Side-chain replacements in a minibinder against a DUF2690 protein

The target is a DUF2690 domain-containing protein from Micromonosporaceae.

Target sequence: MLTTSVVVSAPAQAATGSTGESIEAARVIAAGDGVMIDEATLLNSGCGAKCDGKDPASFRIYYEQLPHNYYTCAEDAWTVDTGSYPTVATVELRYSPRCRTAWARSYSGNATYKVDSRYLSGAHRVTMVEDTHVWNWTAMVDDANLQARACIWPSGPYTWTCTKWY

Starting minibinder, 75 residues: RELTDDDRAALQRRADRIFGEEYVFAPESARVTDGDTVVFTLYSRRDGARRYATVRYEDLTAPSARFVEYSDDRQ

Structure prediction before any mutation:
């Protein structure tokens, strides 16, 4: 199944560094909650380590100049990869380009699932686990210049099966 | 507060399932901190590296629990 429900376009046009004042007024892109932000602000966005352990659907990231307006990471998330035991369980690796965060989502019952985070070197960073679900997703992890994968272990004689690292 | 024998058994079962493929759980390391958080130690089977993990005390025997596991890159 092809999922194309990207809510926010995140164009990768390079923003210039400290001397990018000539373009900042000319480019406005849609953000969550209907607030428009410029391309340079979007490219520098992300919540970093402060998003580790936060809920992707409810943790609010407020705009500096519009303090009553916010976005959540789930608003622009897409499924990077899936892992499965066919006919038994499926886990999705979800990624928010705007937040540069990742988490695991699963609608499979009677399963444990997690999102692992590692440094680009391959060294482990942090893991968020949902052990049987009241929720359908884990907390998120920072994924800016990092890698993440989602894993699932259904109840019974199974073991972990994981997505690729992203 | 202190972990009861039932609490320790519940932690053992969950930690073995969640972490046992990759880690050795150190059951004597488990303690309650900050009133509500259980912290415990894991050792990587691959390289022996020490990791810490947490779960909320109230989740330990609940039908669903959230665990966090951290790299101990500072020792």
């Amino acid at each position: 199944m092809l999922t194309t429900s990207v809510v926010v376009s995140a164009p990768a046009q390079a923003a210039t560094g400290s001397t990018g004042e000539s373009i900042e007024a000319a480019r406005v892109i849609a953000a969550g909650d209907g607030v428009m932000i410029d391309e340079a602000t979007l490219l520098n966005s992300g919540c970093g380590a402060k998003c580790d352990g936060k809920d992707p659907a409810s943790f609010r990231i407020y705009y500096e100049q519009l303090p009553h307006n916010y976005y959540t990471c789930a608003e622009d998330a897409w499924t990077v990869d899936t892992g499965s035991y066919p006919t038994v369980a499926t886990v999705e690796l979800r990624y928010s380009p705007r937040c540069r965060t990742a988490w695991a989502r699963s609608y499979s019952g009677n399963a444990t699932y997690k999102v692992d985070s590692r440094y680009l070197s391959g060294a482990h960073r942090v893991t968020m686990v949902e052990d049987t679900h009241v929720w359908n997703w884990t907390a998120m992890v920072d994924d800016a210049n990092l890698q993440a994968r989602a894993c699932i272990w259904p109840s019974g004689p199974y073991t972990w099966t994981c997505t690729k690292w992203y | 507060r202190e972990l009861t024998d039932d609490d320790r058994a519940a932690l053992q079962r969950r930690a073995d399932r969640i972490f046992g493929e990759e880690y050795v759980f150190a059951p004597e390391s488990a303690r309650v901190t900050d009133g509500d958080t259980v912290v415990f130690t894991l050792y990587s089977r691959r390289d022996g590296a020490r990791r810490y993990a947490t779960v909320r005390y109230e989740d330990l025997t609940a039908p669903s629990a959230r665990f966090v596991e951290y790299s101990d890159d500072r020792q």

All structures and binding effects here are computed predictions rather than measurements.

1. We begin with V24T, and the variant is predicted to gain affinity over the starting binder. Neither valine nor the similarly sized, more polar threonine keeps a contact with the target from this spot in the binder's first strand. Elsewhere, binder Arg66 comes to rest against target Glu130, while binder Ser71 stops packing against target His124. These shifts offer no clear explanation. We keep V24T, and this design becomes the reference, the best so far, on which we build and against which we compare.

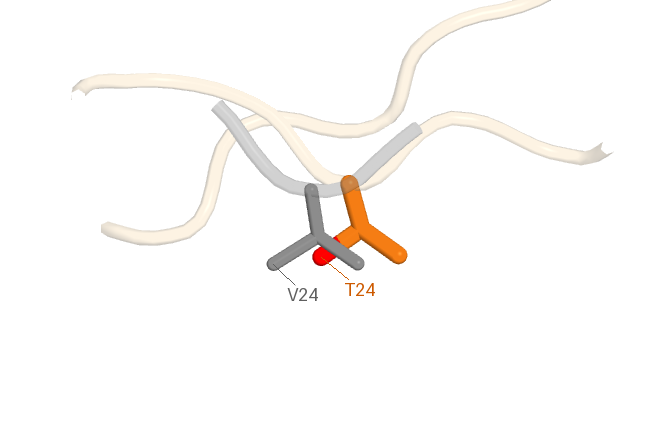
V24T, with no target residue near enough to draw; in close-ups the old side chain is gray, the new one orange and target residues blue. Here and below, any dashes link polar atoms that lie close in one sampled model; the text follows the consensus of the predictions, so the two can differ.

2. The predicted binding verdict for S64R in the binder: much worsened. Ser64 sits in a loop against target Thr132 and Val134, and arginine touches the same pair. The contacts do not account for the loss, though a long, charged side chain may be hard to accommodate here.

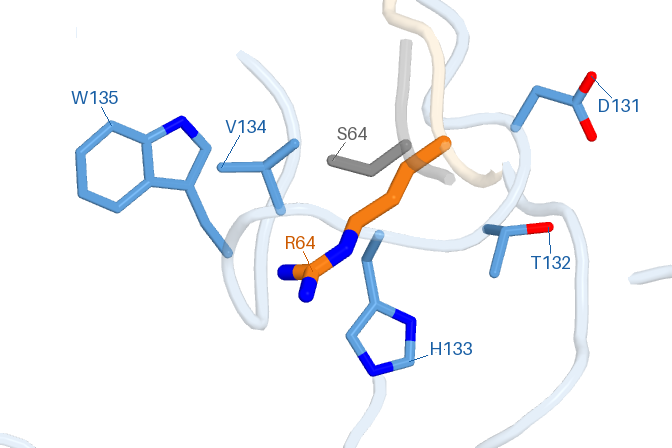
S64R beside target residues Asp131 through Trp135.

3. For the binder carrying R66M, the modelled association is strongly disfavored relative to the reference. Arg66, in the binder's fifth strand, forms a salt bridge with target Glu130 and a hydrogen bond to the backbone of target Trp137. Methionine's side chain makes neither, and the binder shifts. Met66 now pairs its backbone with target Val129, while binder Ala65 and Phe67 lose their backbone bonds to the target. The arginine apparently helps hold the paired strands in register.

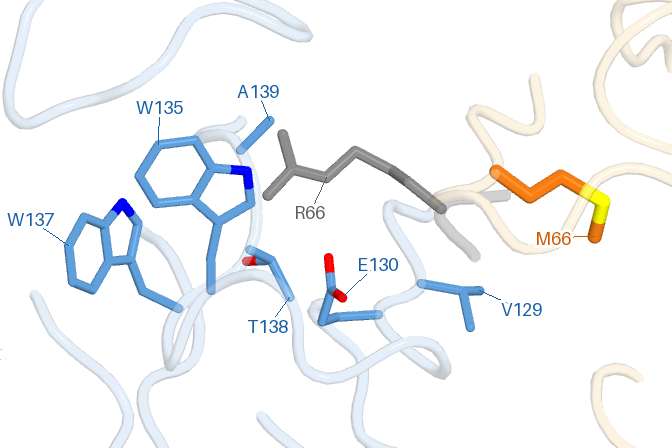
R66M with nearby target residues, including Val129, Glu130 and Trp137.

4. The R17K variant is expected to lose affinity for the target. From the binder's first helix, Arg17 hydrogen-bonds to target Thr112 and to the backbone of target Trp153, and lies against that tryptophan. Lysine keeps the Thr112 bond and the packing, and even adds a salt bridge with target Asp131, but drops the bond to the backbone. Positive charge alone seems a poor substitute for arginine's broad, hydrogen-bonding guanidinium group.

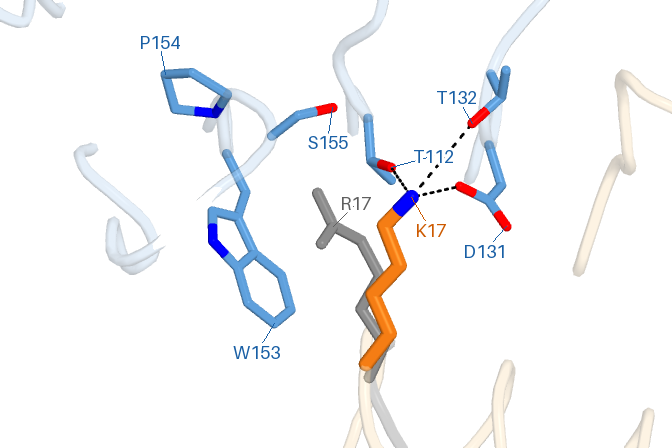
R17K among target residues including Thr112, Asp131 and Trp153.

5. For Y23R, the computed verdict on binding is much worse. Tyr23, in the binder's first strand, only grazes target His124, yet with arginine the binder cannot be placed reliably on the target. So light a contact hardly explains this; perhaps the aromatic ring supports the binder's own fold.

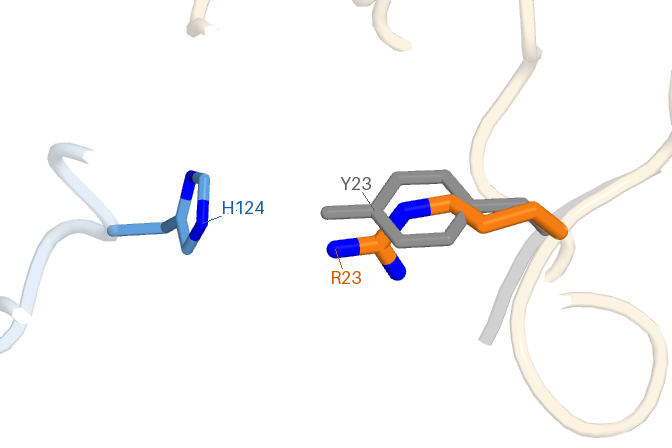
Y23R with target His124.

6. With A65Y, association is predicted to be strongly disfavored relative to the reference. Ala65 belongs to the binder's fifth strand and shares a backbone hydrogen bond with target Asp131. With tyrosine, the arrangement of the complex becomes uncertain. A plausible reading is that a bulky ring does not fit where the two backbones must meet.

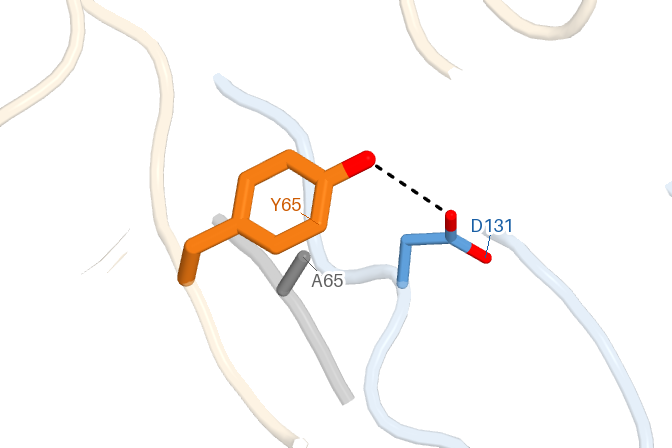
A65Y with target Asp131.

7. The S64D variant is predicted to lose a great deal of affinity. Serine rests against target Thr132 and Val134, whereas aspartate leaves us without a trustworthy model of the complex. Repulsion from target Asp131 could contribute, but arginine also fares badly here, so a preference for a small, neutral residue better fits both results.

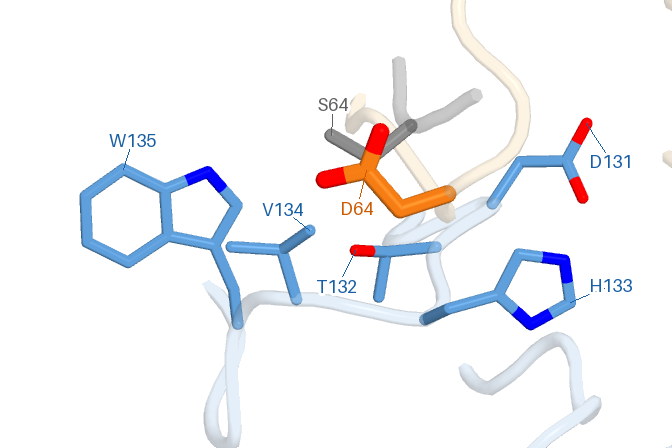
S64D, laid onto the earlier design's pose, with target Asp131 through Trp135.

8. The predicted binding verdict for R17E: sharply worsened. Arginine engages target Thr112 and Trp153, while the glutamate design has no dependable bound position. Glutamate is shorter, lacks arginine's hydrogen-bond donors and would bring negative charge near target Asp131, any of which might matter.

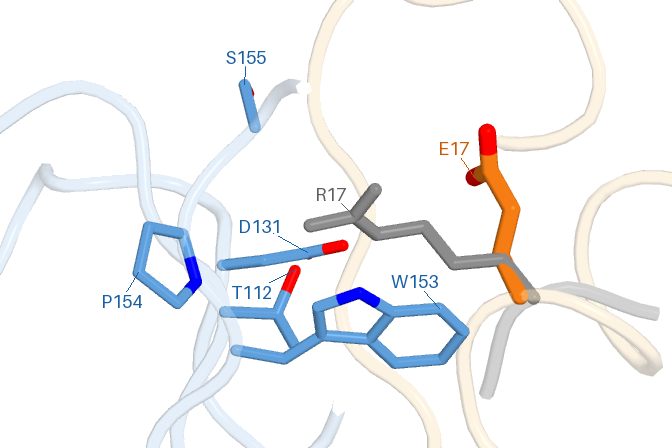
R17E with target residues including Thr112, Asp131 and Trp153.

9. For the binder carrying E69L, the computed association is favored over the reference. Glu69, in the binder's fifth strand, lies against target His124, hydrogen-bonds to it, and pairs its backbone with target Thr127. Leucine gives up the bond to histidine, keeps the rest and adds packing against Thr127. Binder Tyr70 also settles against target Val126, although binder Arg66 loses its bond to target Trp137. The extra nonpolar contact seems to outweigh the lost hydrogen bonds. The reference is now V24T+E69L.

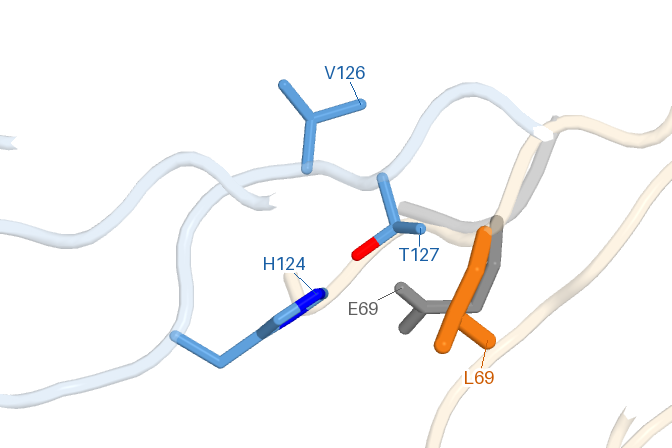
E69L with target His124, Val126 and Thr127.

10. The I18V variant is expected to lose affinity. Ile18 reaches from the binder's first helix to target Val129 and Asp131. Valine, one carbon smaller, touches only Asp131, which suggests that the extra reach is needed to cover the hydrophobic Val129.

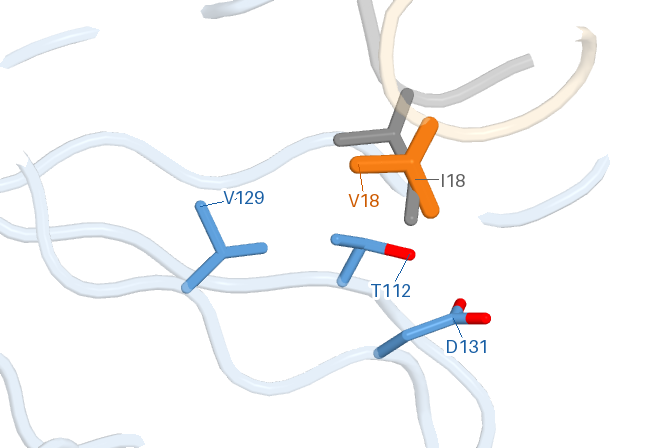
I18V with target Thr112, Val129 and Asp131.

11. The modelled binding verdict for R17L: much worsened. In the current reference, binder Arg17 forms a salt bridge with target Asp131. Leucine leans on target Trp153 instead, and that hydrophobic contact apparently cannot make up for the missing arginine.

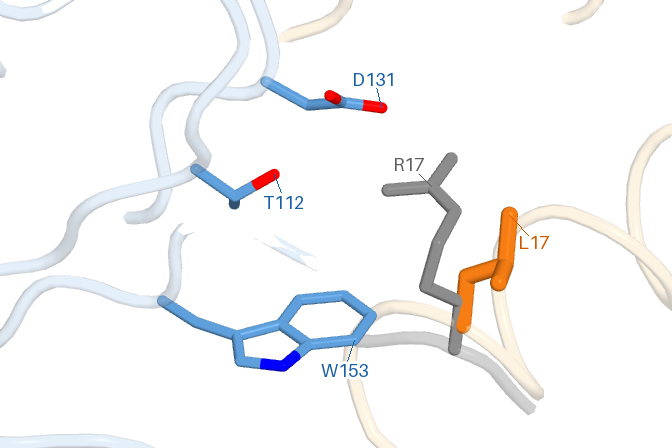
R17L with target Thr112, Asp131 and Trp153.

12. With A65N, the predicted association is strongly disfavored relative to the reference. Alanine's backbone bond to target Asp131 disappears, and asparagine merely brushes target Glu130, Asp131 and Thr132. Together with the tyrosine result, this suggests that even a modest increase in size disturbs the strand pairing.

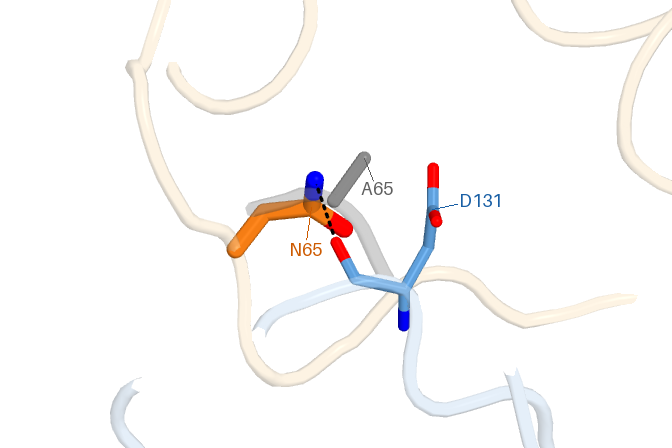
A65N with target Asp131.

13. The R17Y variant is predicted to lose affinity. The salt bridge to target Asp131 gives way to glancing contacts with target Thr112, Asp131 and the stretch from Trp153 to Gly156. The loss is milder than with leucine, which the contacts do not explain. Since lysine, glutamate, leucine and tyrosine all fall short, arginine's combination of reach, charge and hydrogen bonding is probably what counts.

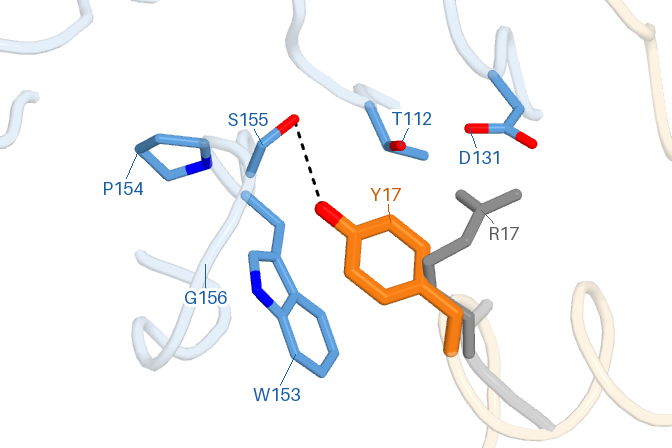
R17Y with target Thr112, Asp131 and Trp153 through Gly156.

14. For R8L, the computed verdict is weaker binding. Position 8 lies in the binder's first helix, and neither residue makes a lasting contact with the target. Farther along that helix, Glu21 loses its hydrogen bond to target Thr159. An indirect effect on the helix is possible, but the cause is unclear.

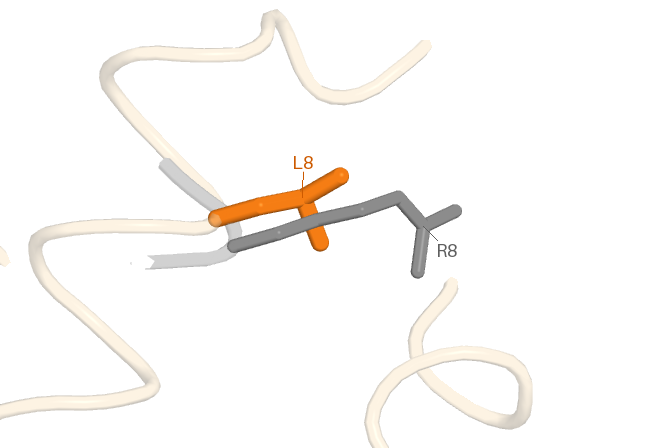
R8L, with no target residue near enough to draw.

15. For the binder carrying L69F, the modelled association is strongly disfavored relative to the reference. Phenylalanine keeps leucine's contacts with target His124 and Thr127, so the differences lie elsewhere. Binder Ser64 and Arg66 gain hydrogen bonds, but in the binder's helix Phe19 leaves target Val129, Glu21 loses its bond to target Thr159, and Glu22 loses its salt bridge with target Lys114. The larger ring may tilt the binder and loosen the helix's hold.

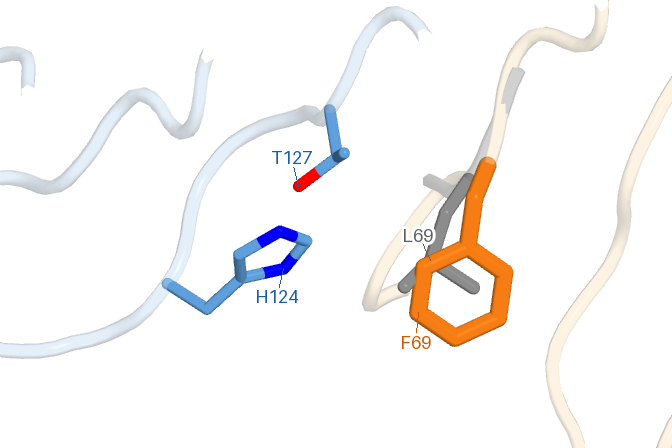
L69F with target His124 and Thr127.

16. The R74P variant is predicted to gain affinity. Neither residue keeps a target contact from this loop near the binder's C terminus. In the binder's helix, however, Ile18 gains a backbone hydrogen bond to target Trp160, Glu21 packs against that tryptophan, and Glu22 adds a salt bridge with target Arg149. Binder Arg66 loses its packing against target Glu130 but retains the salt bridge. Proline may stiffen the tail, although the link to these distant changes is unexplained. We keep R74P.

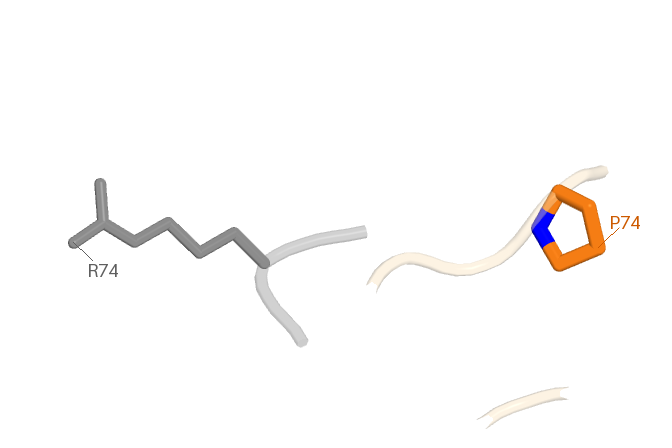
R74P, with the old binder laid onto the new pose and no target residue near enough to draw.

The best design overall is V24T+E69L+R74P. It is predicted to bind far better than the starting binder, and its interface is modelled with confidence.

Final sequence: RELTDDDRAALQRRADRIFGEEYTFAPESARVTDGDTVVFTLYSRRDGARRYATVRYEDLTAPSARFVLYSDDPQ

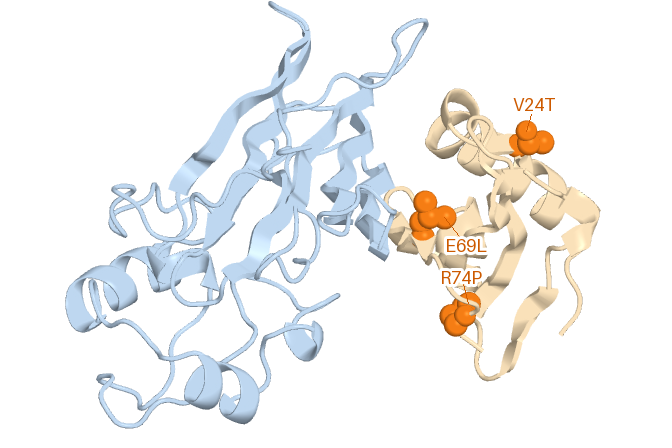
The whole final complex, with the target pale blue, the binder pale orange and the side chains changed by V24T+E69L+R74P as orange spheres.

So what does this target want? The predictions favor a binder strand whose backbone pairs with target Asp131, Val129 and Thr127 through positions 65, 67 and 69. Along this part of the binder, they favor small, neutral Ser64 and Ala65, arginine at 66 opposite target Glu130, and leucine at 69 against target His124 and Thr127. Binder Phe67, Val68 and Tyr70 cover target Val129, Met128 and Val126, though no replacement tests them.

The binder's first helix supplies the other main part of the interface. Here the predictions favor arginine at 17, between target Asp131 and Trp153, and isoleucine at 18, over target Val129. Binder Arg14, Phe19, Glu21 and Glu22, also untested, add salt bridges and packing. Away from the interface, the binder does better with Arg8, Thr24 and Pro74, and at its edge with Tyr23, for reasons the contacts leave open.

The predictions argue against charge at binder position 64, bulk at 65, phenylalanine at 69, a shorter side chain at 18, and giving up the arginine at either 17 or 66.